Student: What does the starting design look like, and how does it sit?

The target, a cytosolic fatty-acid binding protein from Anguilla: MAFNGTWEEYEEVNYEEFLRAISLPEDAIQIAKDEKTITDIQQNGDDFVTTIKNPRETISNSFTIGKEADININEGKKMKCSVRMEGGKLICQSEMFTHVREIQGDDMVETVTVGSASFSRKSKKI

The starting design, an 87-residue minibinder: RRFRRFRRKMSLEEFEERLEEILDEAVEEFRKNGEEDEKEVMRDFQEQMDDLMLEFFERNGGSFIELVVFAWRVALSYYDEFEFLMN

A model of the two together, with the target as the first chain:
């Protein structure tokens, strides 16, 4: 149940470099880097429901450790990810990216990797 | 006041249609102008791609990382196709 709670993003590490590494135009990077999220996680055993919110919209996903999940992307479009827990790390892996969530002290730290590029998002429970 | 502060989202279907239009225009321009204007064709293609990516992020935002990565991968395939066709 370590992931349960409402988590407010307060820091992104290397996000601009990550976006440049994947070739986003500078104007788009400026929009993307300024948006902060709130993530609600409901964990019940191996079952998770995440709800990610920002000023534009809310996206919810359900997944289970050890099972493949369909992750919502945009207006009904979904992408397949495998989900596992390794050493306290919640790992969601698709053919395009790896998204790792971990509790570090009082923070939730998310790391997203695409090829050799990565960034981290730090959130605190509110 | 109940105005949405952001323009309506761009669906991935619309995004892909726009990418295809940009590629088709660039290829046609290259065929008409050939090697004499290759730098201008490449510049125009890049500018249109940049403008579309900016519009996409203005309409959809960048905080849903799955969408960001997916949109980038789609756009990258069009960059790759353009480079292939110019060789």
């Amino acid at each position: 149940m370590a992931f349960n709670g409402t988590w407010e993003e307060y820091e992104e590490v290397n996000y601009e470099e990550f976006l440049r590494a994947i070739s986003l135009p500078e104007d788009a990077i400026q929009i993307a880097k300024d948006e902060k999220t709130i993530t609600d996680i409901q964990q019940n055993g191996d079952d998770f429901v995440t709800t990610i919110k920002n000023p534009r919209e809310t996206i919810s996903n359900s997944f289970t450790i050890g099972k493949e999940a369909d992750i919502n992307i945009n207006e009904g479009k979904k992408m397949k990810c495998s989900v596992r827990m390794e050493g306290g790390k919640l790992i969601c892996q698709s053919e395009m990216f790896t998204h790792v969530r971990e509790i570090q002290g009082d923070d939730m730290v998310e790391t997203v990797t695409v090829g050799s590029a990565s960034f981290s998002r730090k959130s605190k429970k509110i | 006041r109940r105005f949405r502060r952001f323009r309506r989202k761009m669906s991935l279907e619309e995004f892909e249609e726009r990418l295809e239009e940009i590629l088709d225009e660039a290829v046609e321009e290259f065929r008409k102008n050939g090697e004499e204007d290759e730098k201008e064709v490449m510049r125009d293609f890049q500018e249109q791609m940049d403008d579309l990516m900016l519009e996409f992020f203005e309409r959809n935002g960048g905080s849903f990382i799955e969408l960001v990565v997916f949109a980038w991968r789609v756009a990258l395939s069009y960059y790759d196709e353009f480079e292939f066709l110019m060789n």

Tutor: Binder helix 2 lies against target L24, P25, D27, A28 and I31. The following loop reaches target E35 and N54, and helix 3 meets a largely hydrophobic surface including target F18, I73, M96, F97 and V114. All structures and binding effects here are computed, not measured.

Student: What happens in the first round, with F57E/E66H?

Tutor: The pair ranks far worse. Binder F57 had rested on target L24 and A28, and binder E66 on target F97, but now no reliable pose emerges. A charge against that nonpolar patch at 57 could be costly, though neither substitution is tested alone.

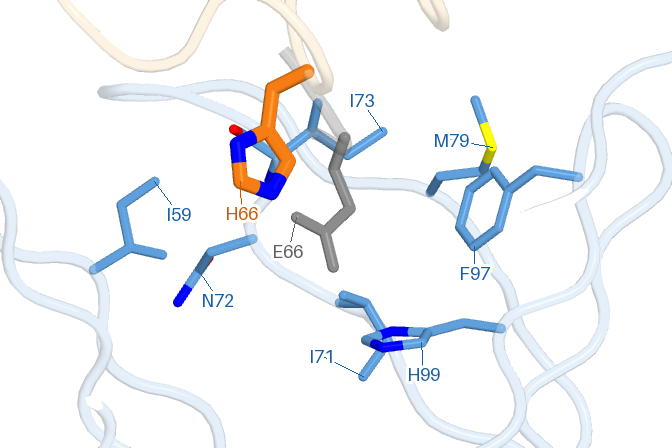
E66H near target I73, F97 and H99, with the old side chain gray, the new one orange and target residues blue. These views use one predicted model apiece and draw its polar contacts as dashes; only those that persist from model to model count as bonds in the text.

Student: What about F6L?

Tutor: It ranks about the same, so the starting design stays. Neither side chain keeps steady contact with the target from this binder loop.

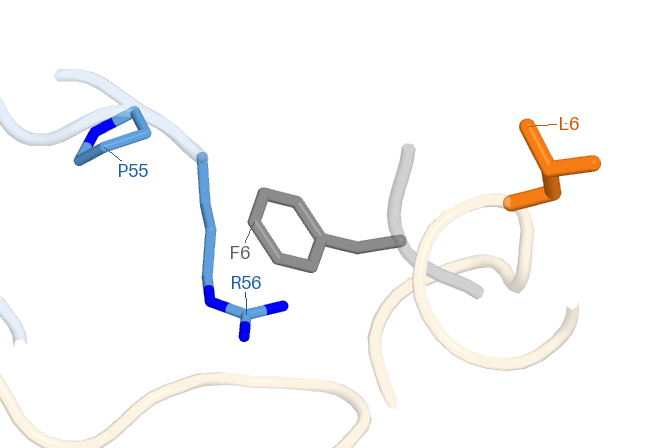
F6L with target P55 and R56.

Student: And F6Y?

Tutor: Predicted binding is again essentially unchanged. Tyrosine finds no lasting partner either, and binder S63 loses its hydrogen bond to target E35 at no evident cost.

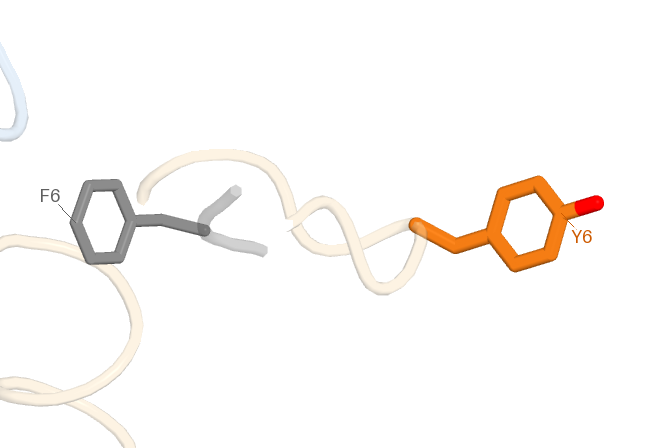
F6Y, with the old binder laid onto the new pose and no target residue close enough to draw.

Student: What does F70Y do?

Tutor: It is predicted to bind better and becomes the best design so far. The ring, on binder helix 3, keeps its contacts with target I73, K77 and M96, adds M79, and hydrogen-bonds to K77. Tyrosine seems to suit a site that mixes greasy surface with a polar partner.

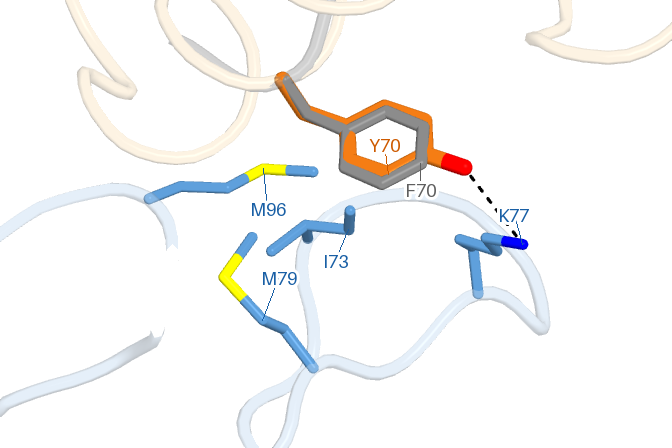
F70Y with target I73, K77, M79 and M96.

Student: What comes of adding F57I/E66P?

Tutor: The calculation favors the pair, and both carry forward. Binder 57 trades target L24 and A32 for I31, keeping A28. Binder 66 still touches target I73 and F97 but gives up a hydrogen bond to H99. Proline often fits the start of a helix, and binder G62 and S63 gain backbone hydrogen bonds to target E35, but the credit cannot be divided.

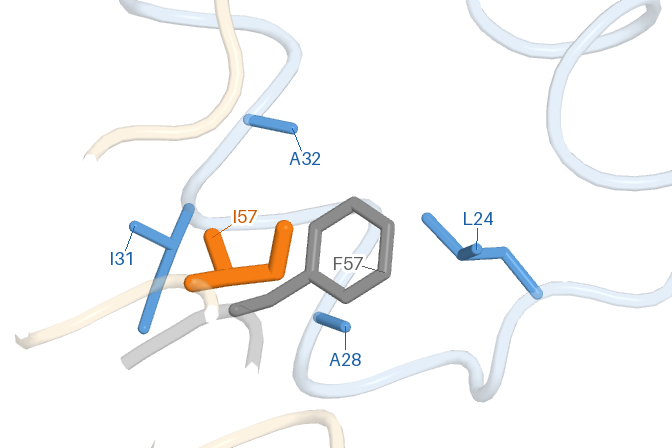
F57I with target L24, A28, I31 and A32.

Student: How does L54F fare?

Tutor: It ranks about level, so leucine stays. On binder helix 2, the ring keeps target D27 and I31 and adds A28. There seems to be room for a larger nonpolar group, but no reward.

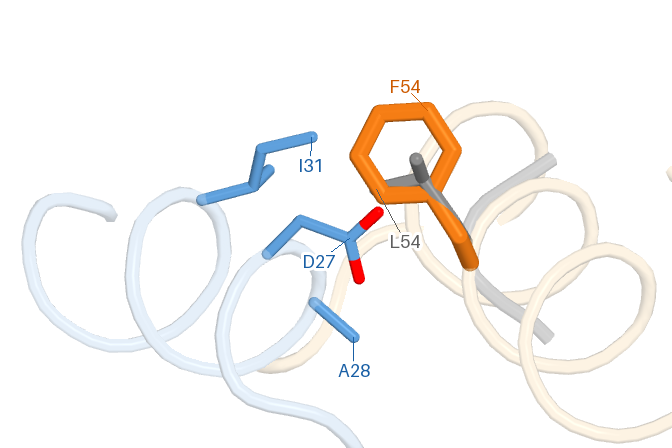
L54F with target D27, A28 and I31.

Student: And P66V/V68D?

Tutor: The calculation strongly disfavors them. Binder P66 had leaned on target I73 and F97, and binder V68 on target L24; now there is no dependable pose. Aspartate beside a leucine may be costly to bury, though losing proline could also matter.

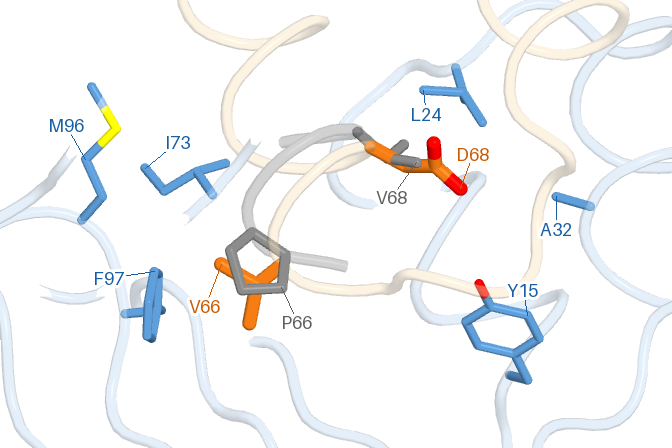
P66V/V68D with target L24, I73 and F97.

Student: What about L67N?

Tutor: Predicted binding is stronger, and this becomes the best design so far. Leucine, early in binder helix 3, simply touched target N74. Asparagine also hydrogen-bonds to it and reaches target I73, so an amide appears to match this polar spot well.

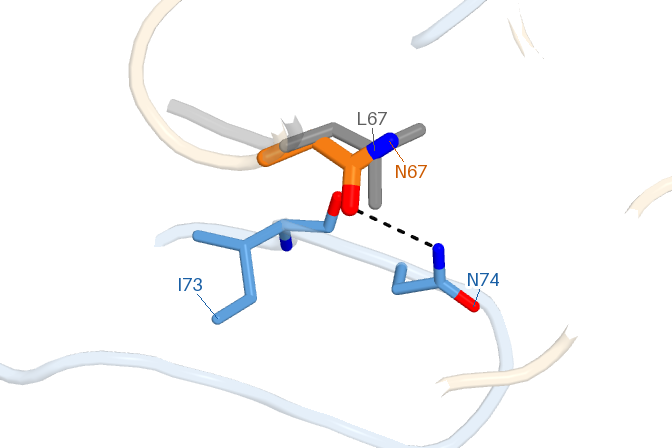
L67N with target I73 and N74.

Student: What does G62A/V69I do?

Tutor: It ranks better, and both substitutions are kept. In the binder loop, alanine adds contact with target A32 and retains the backbone hydrogen bond to E35, though not the one to Y15. Binder 69 exchanges target M96 for F18 and F97 while keeping V114. Either small addition of carbon could be filling spare space.

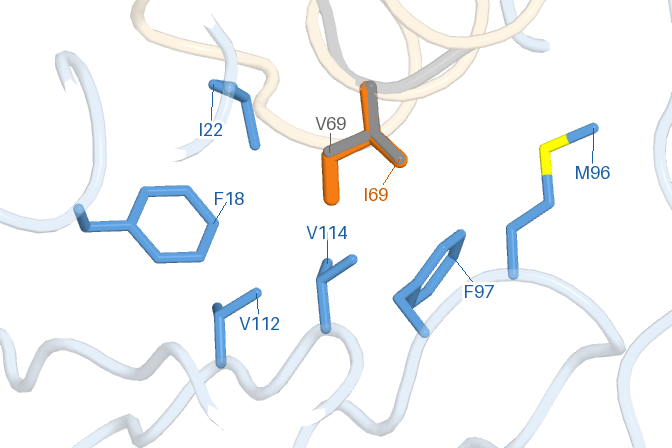
V69I with target F18, M96, F97 and V114.

Student: How about L54R?

Tutor: It is predicted to bind much worse. Arginine forms a salt bridge with target D27, but shifts from target A28 to I31, while binder I57 loses target L24 and A28. The charge pair apparently fails to repay the disturbed nonpolar packing.

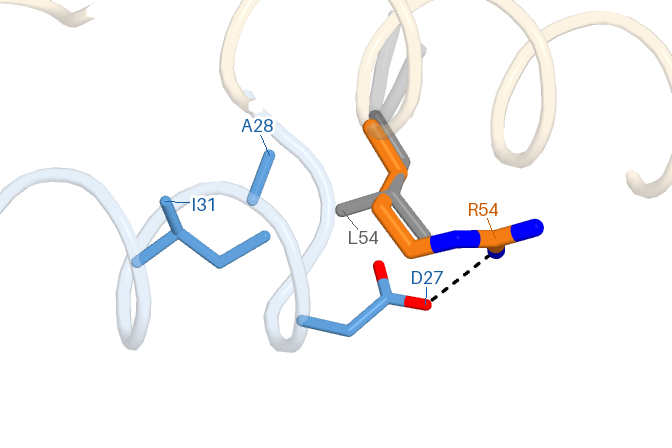
L54R with target D27, A28 and I31.

Student: And L54M/A62Y?

Tutor: This pair ranks far worse. Methionine keeps leucine's contacts with target D27 and A28. Tyrosine spreads over target I31, A32 and E35, and its backbone hydrogen bond moves from E35 to Y15. Binder S63 also loses hydrogen bonds to target E35 and T37. I suspect a crowded loop, but methionine cannot be cleared.

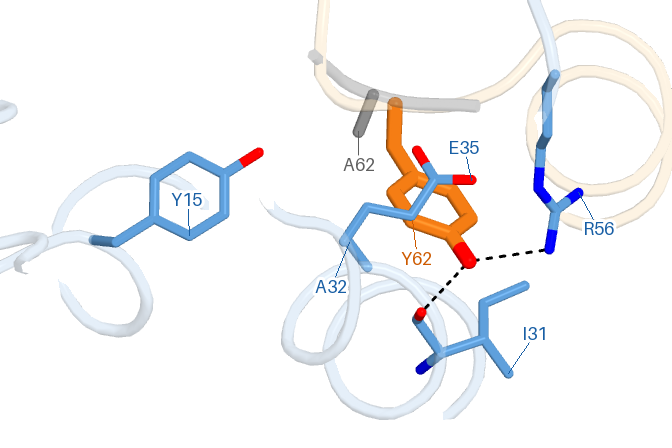
A62Y with target Y15, I31, A32 and E35.

Student: What happens with N67V?

Tutor: Predicted binding is much weaker. Valine still touches target I73 but loses both packing and hydrogen bonding with N74. It has no polar group and is a mediocre helix former, which may both count.

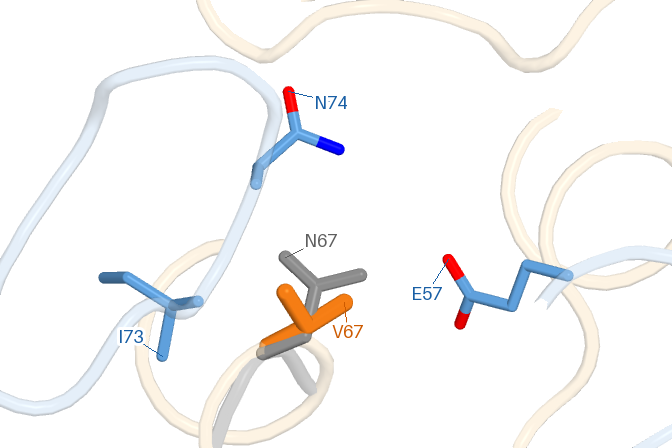
N67V with target I73 and N74.

Student: What about D50Y?

Tutor: It is heavily disfavored by the calculation. Both side chains touch target P25 from binder helix 2, so the local contact explains little. Farther off, binder W72 loses target I22 and V114, and binder I69 loses target F18, perhaps reflecting a shifted fit.

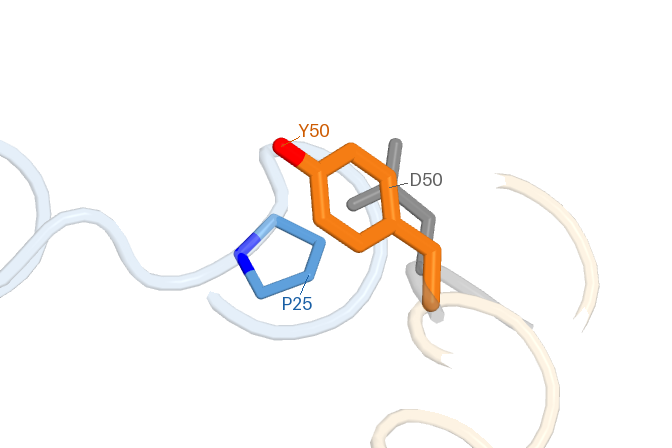
D50Y with target P25.

Student: And E58K/W72Y?

Tutor: The ranking hardly moves, and neither is kept. Binder 58 still touches target I31 and hydrogen-bonds through backbone to R56, contacts that need no particular charge. The smaller ring at binder 72 keeps target I22 and swaps V114 for S23.

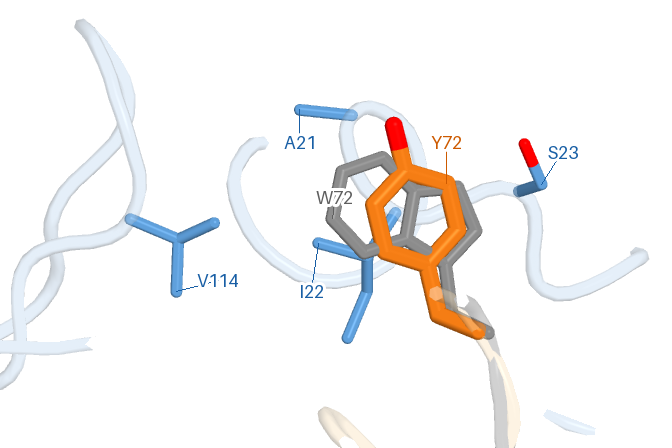
W72Y with target I22, S23 and V114.

Student: What does R73Q do?

Tutor: It ranks much worse. Glutamine, like arginine, contacts target M96 from binder helix 3. Binder S63 loses its hydrogen bond to target T37, and binder I65 its contact with target F18, but these changes offer no clear explanation.

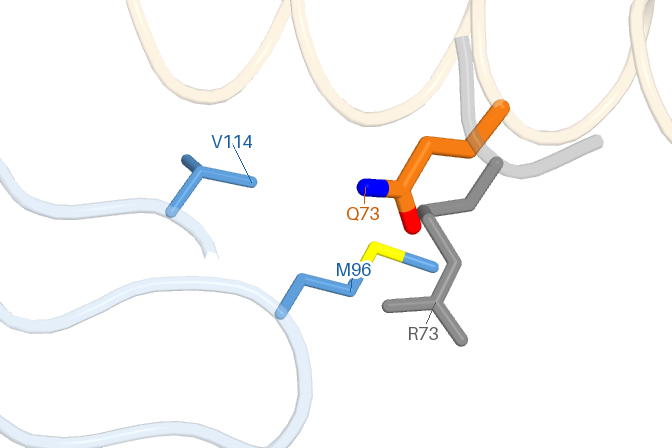
R73Q with target M96 and V114.

Student: How does L12Y fare?

Tutor: Predicted binding is about the same, so it is set aside. Tyrosine, on binder helix 1, meets target N74 and K77 just as leucine does. Binder N67 loses its hydrogen bond to target N74, so that bond alone may not explain asparagine's advantage.

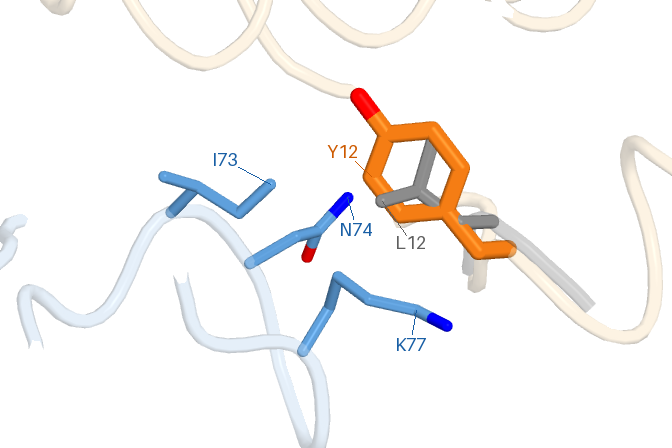
L12Y with target N74 and K77.

Student: And L12S?

Tutor: It also ranks level, and leucine remains. Serine keeps target K77 and trades packing against N74 for hydrogen bonds to the backbone of E75. Binder N67 and Y70 lose their hydrogen bonds to the target, so gains and losses may cancel.

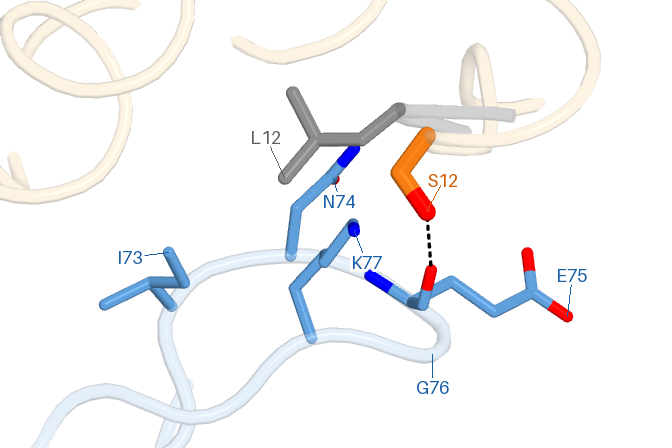
L12S with target N74, E75 and K77.

Student: What about K9A/F64N/Y79K?

Tutor: The combination is predicted to bind better and is kept. Binder 9 gives up target E57, and binder 79 has no steady contact before or after. In the binder loop, position 64 sheds packing against target I52, N72 and I73, keeps I59, and hydrogen-bonds to the backbone of I73. Binder P66 now reaches target I71 and I73. The smaller polar residue may let the loop settle, but no substitution is isolated.

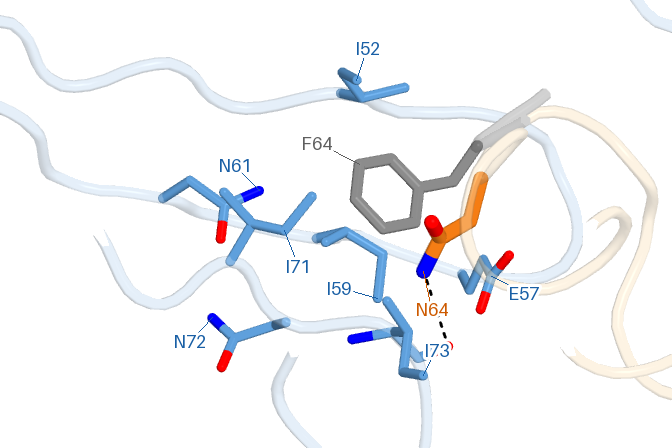
F64N with target I52, I59, N72 and I73.

Student: Which design is best overall?

Tutor: The one from that round. It carries K9A/F57I/G62A/F64N/E66P/L67N/V69I/F70Y/Y79K and ranks far better than the start, with a confidently predicted interface.

Its sequence is: RRFRRFRRAMSLEEFEERLEEILDEAVEEFRKNGEEDEKEVMRDFQEQMDDLMLEFIERNGASNIPNVIYAWRVALSYKDEFEFLMN

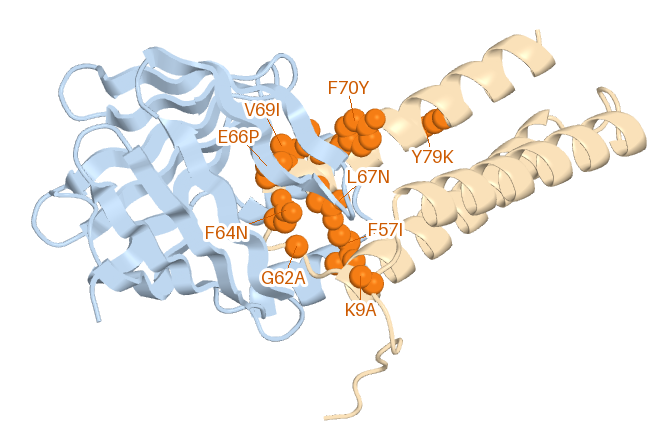
The final complex, with the target pale blue, the binder pale orange and side chains that differ from the start as orange spheres.

Student: So what does this target want from a binder?

Tutor: The predictions favor nonpolar side chains at binder 54, 57 and 68 against the target's L24, A28 and I31 patch, and at binder 65, 66 and 69 against target F119, I73, F97 and V114. Binder 72 sets an aromatic ring on target I22.

They also favor well-placed polar groups. The clearest cases are tyrosine at binder 70, beside target K77, and asparagine at binder 67, beside target N74. The binder loop does best with compact A62, S63 and N64, bonding to target E35, T37 and I73, although A62 and N64 arrive only alongside other substitutions. Binder 6 and 12 tolerate the changes tried.

The predictions argue against arginine at binder 54, valine at 67, tyrosine at 50 and glutamine at 73. Acids at binder 57 or 68 and a bulky ring at 62 also look worth avoiding, though that evidence comes only from paired substitutions.